Editing a nanobody against ribosome-binding factor A

The target was ribosome-binding factor A from Pseudomonadota: MPKDYSRTQRVADQIQRELAVLIETEVKDPRVGRITITGVEVTRDYSHAKIYYTSLGNKEDRVAIEEGLQHASGFLRSQLSSRIRLRVIPQLHFIYDESVERGLYLSQLIDKATGKI

The starting binder was a 125-residue nanobody (VHH): QVQLVESGGGLVQPGGSLRLSCAASGFTIRFYLINWVRQPPGKGLEWVSDIYMGTGFATYADSVEGRFTIIRDNDKKMVYLQMTSLKTEDTAVYYCARGPFRRHDPDALLLLDYEGQGTQVTVSS

The two are predicted to dock like this:
Amino acid sequence: MPKDYSRTQRVADQIQRELAVLIETEVKDPRVGRITITGVEVTRDYSHAKIYYTSLGNKEDRVAIEEGLQHASGFLRSQLSSRIRLRVIPQLHFIYDESVERGLYLSQLIDKATGKI
Amino acid sequence: QVQLVESGGGLVQPGGSLRLSCAASGFTIRFYLINWVRQPPGKGLEWVSDIYMGTGFATYADSVEGRFTIIRDNDKKMVYLQMTSLKTEDTAVYYCARGPFRRHDPDALLLLDYEGQGTQVTVSS
Repeated sequence: MPKDYSRTQRVADQIQRELAVLIETEVKDPRVGRITITGVEVTRDYSHAKIYYTSLGNKEDRVAIEEGLQHASGFLRSQLSSRIRLRVIPQLHFIYDESVERGLYLSQLIDKATGKI
Repeated sequence: QVQLVESGGGLVQPGGSLRLSCAASGFTIRFYLINWVRQPPGKGLEWVSDIYMGTGFATYADSVEGRFTIIRDNDKKMVYLQMTSLKTEDTAVYYCARGPFRRHDPDALLLLDYEGQGTQVTVSS
């Protein structure tokens, strides 16, 4: 496997771990504290990162969560710089991960088809 | 009700240009990742590009990077794919689809929300 894919995946995993801690411990906005980071992807040059997240709250909270994450993204990027040894700290793009909801839907559909429910 | 309607396809010569359009309705577009996905003749789906409608950040498949540009217009609820330097290999039905695609999990294409009929692009001499 290409070495660059392995290194970017390890950086993405580290970003995911550090962001989870930072959101829990350093972000005071309670709207943001209710999210779970489900995945991180970084560009090859490490200049941008997609941060996938879910929330167990209702859909009405999504606007407030998105606004809170937008306000916190510069702070979180700054805090990452002290925790991760990278030459460039990526710009963060928080993207709601609806695949968890769709995964649950597909699982229920399979359960119906196989007679489990 | 969610709708994603593709248009702008056509017949074009190699080296030519086209702009595809995706008209979105029935949802709050700024929360979503919108993708272009294509299906070449007799082949499976191939991810092309995405844009996060919240920030405008876009990414591209290696095969199209430098030639294709994805563009958002949140006010008009439109996403465009500006294609230049077209090759015969770009011949496909192009779909726009809602949802995240993680490049290292090809089964993630099954989780995308496809609502339209697609638009045919044919690159031929």

The site centred on the target's strands, at Thr38 to Val42, His48, Lys50, Tyr52 and His93 to Tyr96. Helices and loops added charged residues, including Arg44, Arg62, Glu66, Asp97 and Glu98. Numbering is sequential along each chain and follows no antibody scheme.

All structures and effects on binding were computed, not measured. Each step edited the incumbent, the best design so far, and edits were carried forward only where stated.

(1) R30Y+T59V ranked far worse than the starting design. Binder Arg30 had formed a salt bridge with target Glu66, and Thr59 a hydrogen bond to target Lys50. The edits removed the charge and hydroxyl involved, but the variant could not be placed reliably on the target, and their effects were not separable.

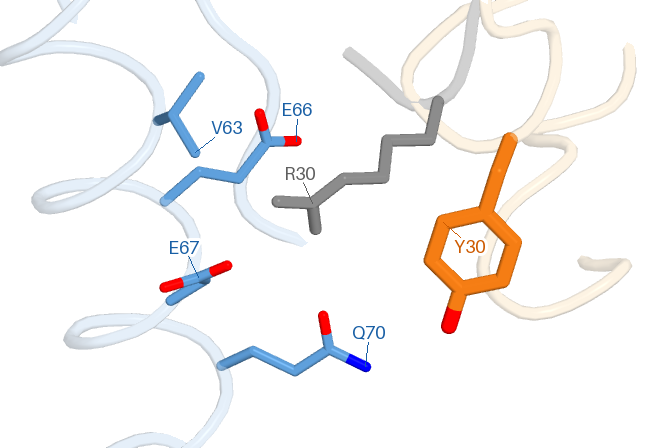
R30Y beside target Val63, Glu66, Glu67 and Gln70, with the old side chain gray, the new one orange and target residues blue. The close-ups each come from a single predicted structure, whose polar contacts are dashed; a bond that most other predictions lack is treated as absent in the text.

(2) F31L was predicted to boost binding and entered the incumbent. Leucine lay against target Arg62, Val63 and Glu66, as phenylalanine had, and binder Thr55 gained packing against target His93. The smaller side chain may have fitted this helix more comfortably, although its unchanged partners did not explain the gain.

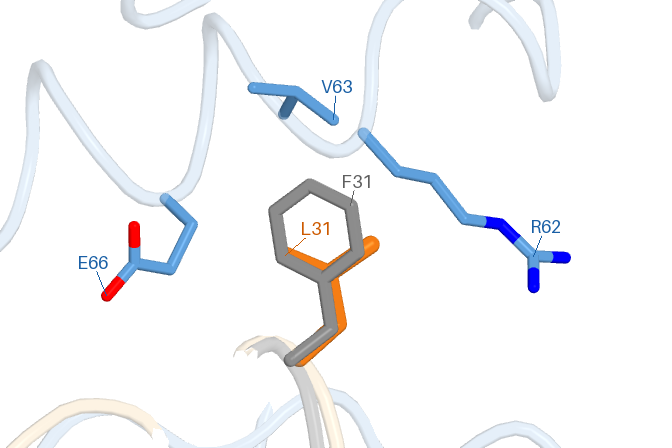
F31L beside target Arg62, Val63 and Glu66.

(3) L33F+G54H underperformed badly in silico. Binder Leu33 had rested on target Ile95, while Gly54 had no persistent contact. No dependable binding mode emerged. Both edits added bulk, so crowding was plausible at either position.

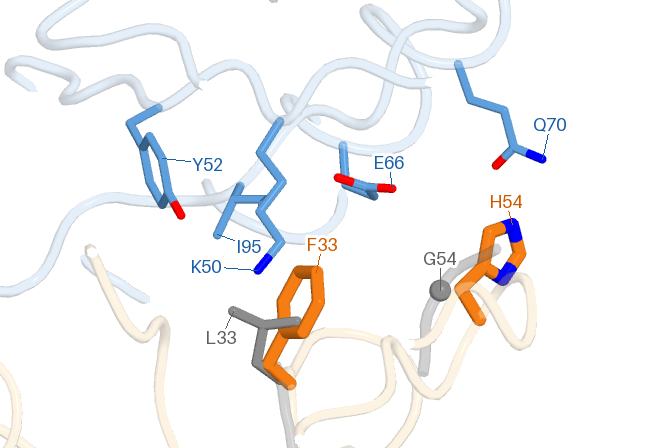
L33F+G54H with target Lys50, Tyr52, Glu66, Gln70 and Ile95.

(4) D50I was predicted to be very harmful. Binder Asp50 had formed a salt bridge with target Lys50, and without it the binder's placement became uncertain. Isoleucine probably left the lysine's charge uncompensated beside a hydrophobic side chain.

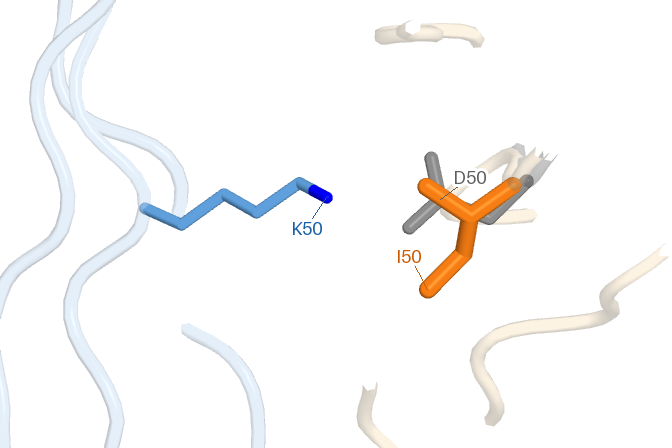
D50I near target Lys50, with the variant overlaid on the incumbent's pose.

(5) R30N+Y52L lowered predicted affinity. Binder Asn30 lost the salt bridges that arginine made with target Glu66 and Glu67. Binder Leu52 packed against target His93 and Ile95 but lacked tyrosine's hydrogen bond to the target Phe94 backbone, and binder Thr55 lost its packing. Either edit could have been responsible.

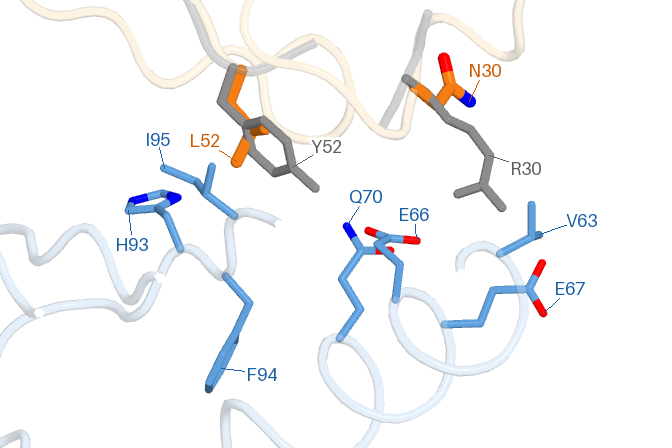
R30N+Y52L with target Glu66, Glu67, His93, Phe94 and Ile95.

(6) L33Y ranked far below the incumbent. Leucine had packed against target Ile95, whereas the tyrosine variant gave no well-defined complex. Together with step 3, this suggested too little room for an aromatic ring at binder position 33.

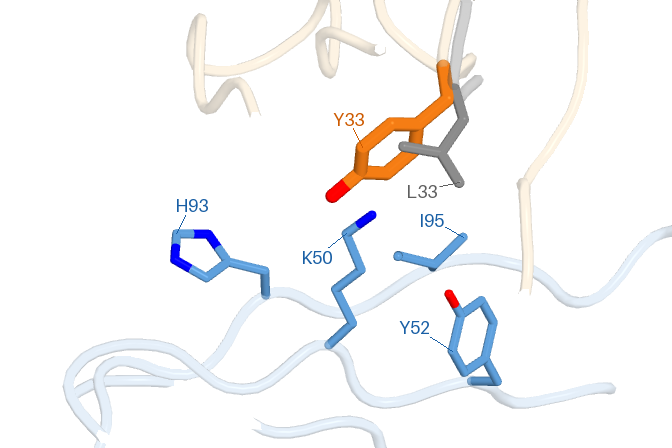
L33Y among target Lys50, Tyr52, His93 and Ile95.

(7) T55L was predicted to diminish binding sharply. Leucine still touched target His93 but could not reproduce threonine's hydrogen bond to it. Elsewhere, binder Leu33 gained contact with target Tyr52, and binder His104 lost contact with target Tyr5. The target histidine appeared to prefer a small polar partner.

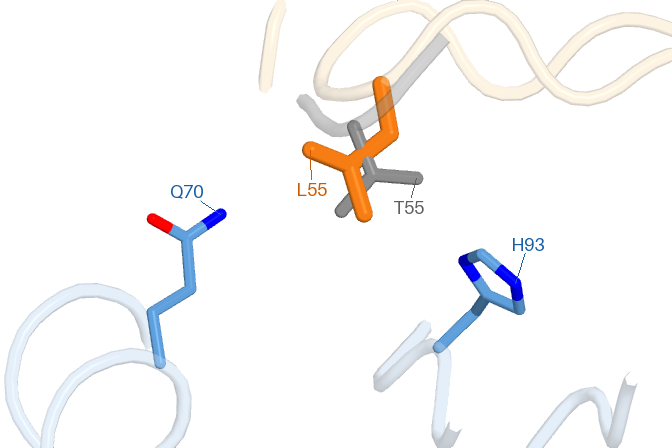
T55L beside target Gln70 and His93.

(8) F57T+Y114V gave much lower predicted affinity. Binder Phe57 had covered target His48, Lys50 and His93, while Tyr114 had no regular partner on the target. The variant's position was unresolved. Loss of the Phe57 ring was the likelier cause, though Y114V was not tested alone.

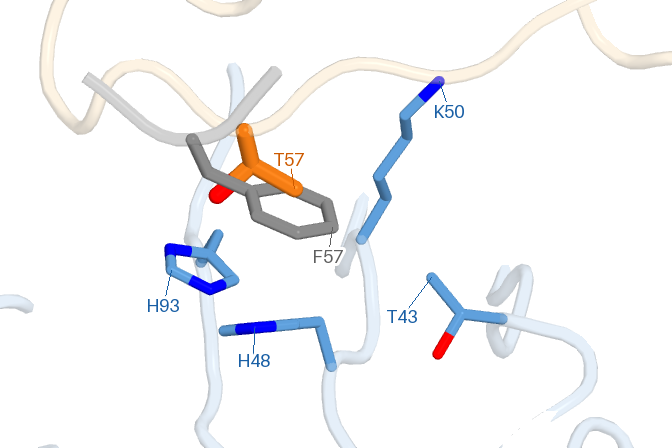
F57T with target Thr43, His48, Lys50 and His93.

(9) F57H underperformed by a wide margin in silico. Although histidine kept a ring where phenylalanine had met target His48, Lys50 and His93, no reliable complex was obtained. This patch seemed to need the larger, nonpolar face of phenylalanine.

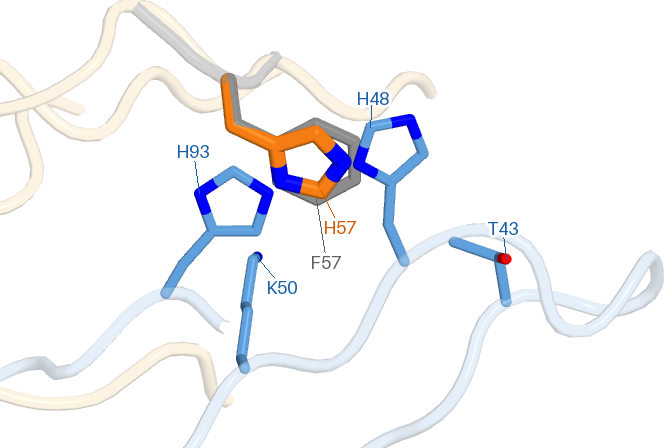
F57H overlaid on the incumbent's pose, with target Thr43, His48, Lys50 and His93.

(10) Y52S was predicted to be strongly harmful. Binder Tyr52 had leaned on target Ile95 and hydrogen-bonded to the Phe94 backbone. Serine retained a hydroxyl but was presumably too short for either role, and the variant found no convincing orientation.

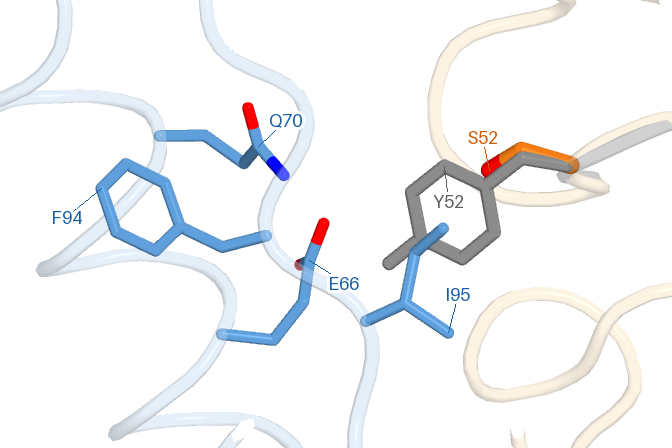
Y52S overlaid on the incumbent's pose, with target Glu66, Gln70, Phe94 and Ile95.

(11) F57N+R102Y ranked far worse. Besides removing the Phe57 ring, it replaced binder Arg102, which had hydrogen-bonded to target Thr38, packed against Tyr52 and formed a salt bridge with Asp97. The new contacts were too uncertain to read, but steps 8 and 9 suggested that F57N could have sufficed for the drop.

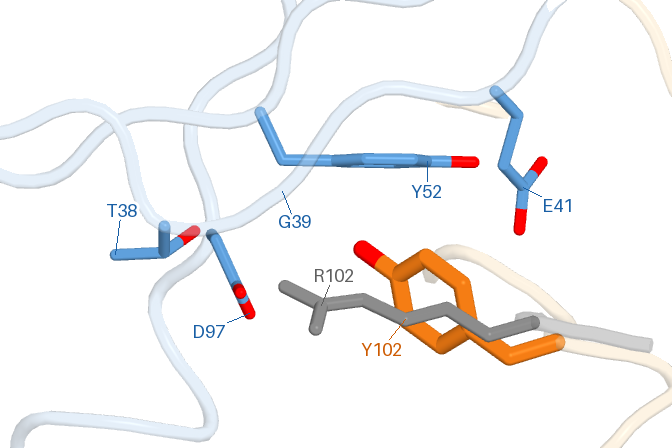
R102Y overlaid on the incumbent's pose, with target Thr38, Gly39, Glu41, Tyr52 and Asp97.

(12) Y52L+D107N was predicted to be harmless but no better, and was not kept. Binder Leu52 again packed against target His93 and Ile95 without the Phe94 hydrogen bond, and position 107 made no lasting contact in either form. That bond therefore looked dispensable, which pointed to R30N as the liability in step 5, unless D107N compensated here.

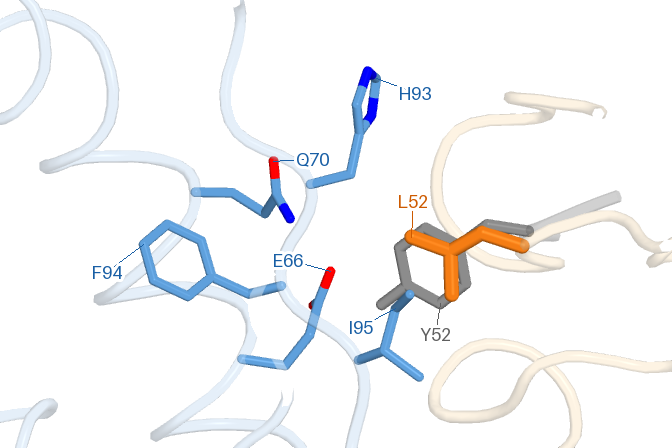
Y52L with target Glu66, Gln70, His93, Phe94 and Ile95.

(13) R102Y+L110A outperformed the incumbent in silico, and both edits were kept. Binder Tyr102 gave up arginine's polar links to target Thr38 and Asp97 and lay against Gly39 and Tyr52. Because glycine has no side chain, the strand there may have suited a flat ring. Binder Leu31 gained a backbone-to-backbone hydrogen bond with target Tyr96, while binder Tyr32 and Leu33 gained packing against target Tyr96 and Tyr52, respectively. Binder position 110 had no stable contact before or after, but could have contributed indirectly.

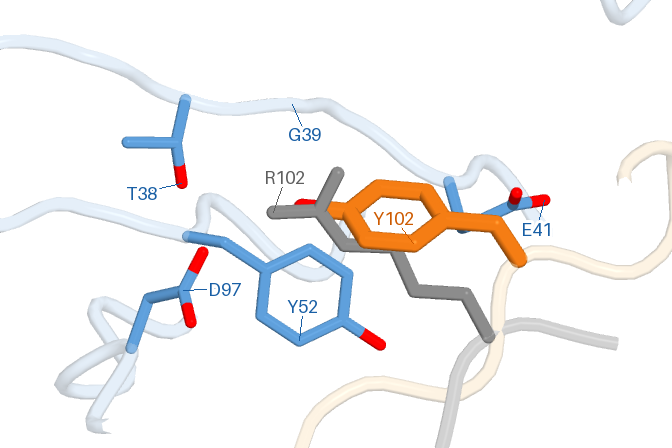
R102Y with target Thr38, Gly39, Glu41, Tyr52 and Asp97.

(14) Y102R+L111G was predicted to diminish binding. The restored binder arginine regained its salt bridge with target Asp97, but the new contacts with target Tyr96 disappeared. Binder Leu111 had hydrogen-bonded through its backbone to target Arg102, whereas Gly111 only grazed that residue and Leu106. This was consistent with a preference for binder Tyr102, although the more flexible glycine may have shared the cost.

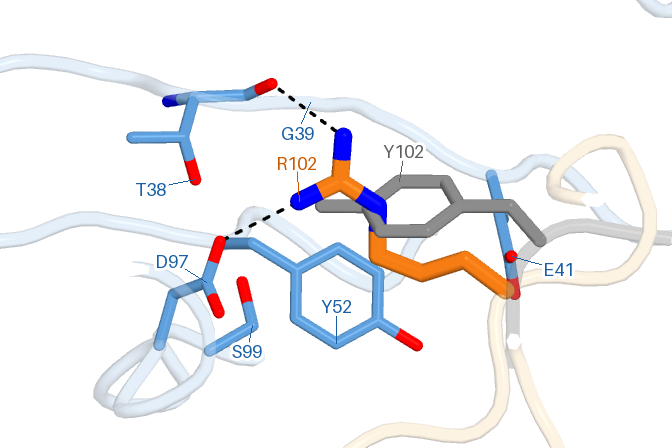
Y102R with target Thr38, Gly39, Glu41, Tyr52, Asp97 and Ser99.

(15) Y52F+T59I gave higher predicted affinity and became the incumbent. Binder Phe52 kept the packing against target His93 and Ile95 and now packed against Phe94 in place of the hydrogen bond. Binder Ile59 only brushed target Lys50, to which threonine had hydrogen-bonded. Binder Tyr102 also reached target Glu41, and binder Arg103 gained a hydrogen bond to the target Val42 backbone. Nonpolar packing apparently sufficed at position 52, but neither edit could be credited alone.

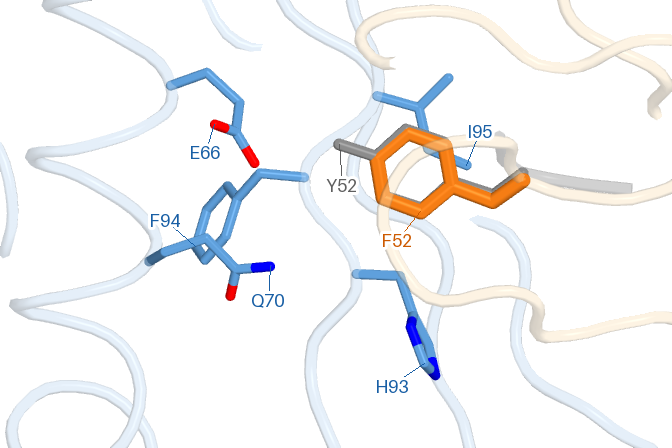
Y52F with target Glu66, Gln70, His93, Phe94 and Ile95.

(16) L31H+L33F ranked much worse. Binder Leu31 had contacted target Arg62, Glu66 and the Tyr96 backbone, and Leu33 had sat among target Lys50, Tyr52 and Ile95. As with every variant bearing a ring at position 33, the complex was poorly defined, so the effect of L31H remained unknown.

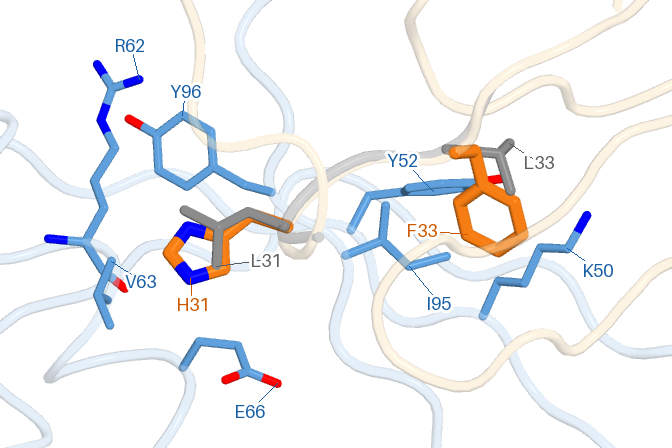
L31H+L33F overlaid on the incumbent's pose, with target Lys50, Tyr52, Arg62, Glu66, Ile95 and Tyr96.

(17) H104R+A108S left predicted affinity about the same and was not adopted. Binder Arg104 exchanged histidine's packing against target Tyr5 for contact with Gln9 and a salt bridge with Asp13. Binder position 108 had no consistent contact either way. Hydrogen bonds from binder Phe101 to target Tyr52 and from binder Arg103 to target Val42 were lost, perhaps offsetting the new bridge.

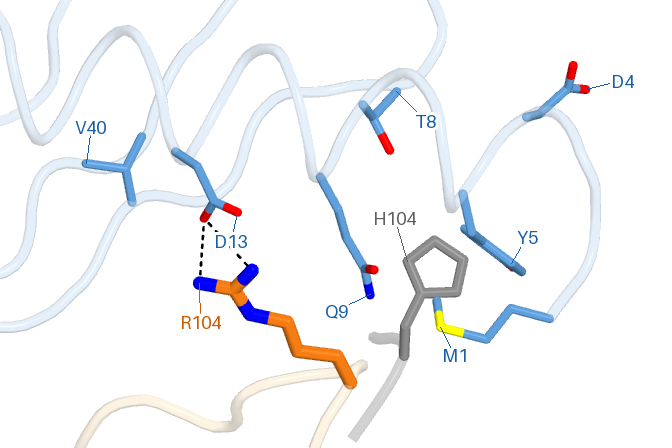
H104R with target Tyr5, Thr8, Gln9 and Asp13.

The best design overall carried F31L+Y52F+T59I+R102Y+L110A, ranked far better than the start and had a confidently predicted interface: QVQLVESGGGLVQPGGSLRLSCAASGFTIRLYLINWVRQPPGKGLEWVSDIFMGTGFAIYADSVEGRFTIIRDNDKKMVYLQMTSLKTEDTAVYYCARGPFYRHDPDALALLDYEGQGTQVTVSS

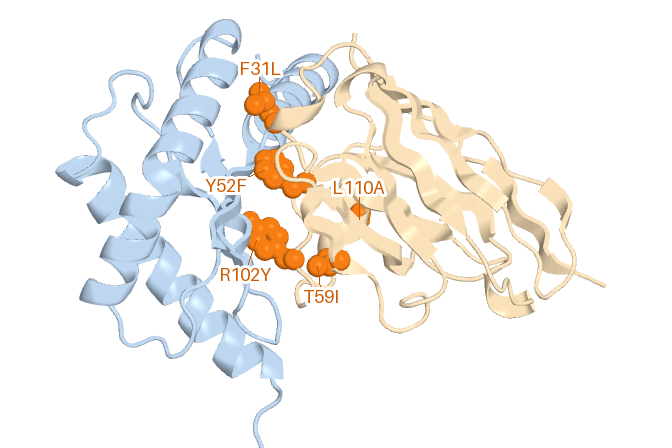
The final complex, with the target pale blue, the binder pale orange and side chains that differ from the start as orange spheres.

The predictions favored closely fitted nonpolar side chains over the target's strands: binder Phe57 against target His48, Lys50 and His93, binder Leu33 against target Ile95, and a sizeable residue at binder position 52, where the best design had phenylalanine. Binder Leu31 was preferred to phenylalanine against the helix. Binder Tyr102 over target Gly39 and Tyr52 was also favored, although only shown to be so alongside L110A.

The polar contacts with the clearest support were binder Asp50 with target Lys50 and binder Thr55 with target His93, followed by binder Arg30 with target Glu66 and Glu67. Salt bridges from binder Asp62 and Arg98 to target Arg44 and Glu98 were present at both start and finish but went untested. The predictions argued against aromatic rings at binder position 33, smaller polar residues at 57, serine at 52, and hydrophobic replacements at 50 or 55. An added salt bridge did not guarantee higher predicted affinity.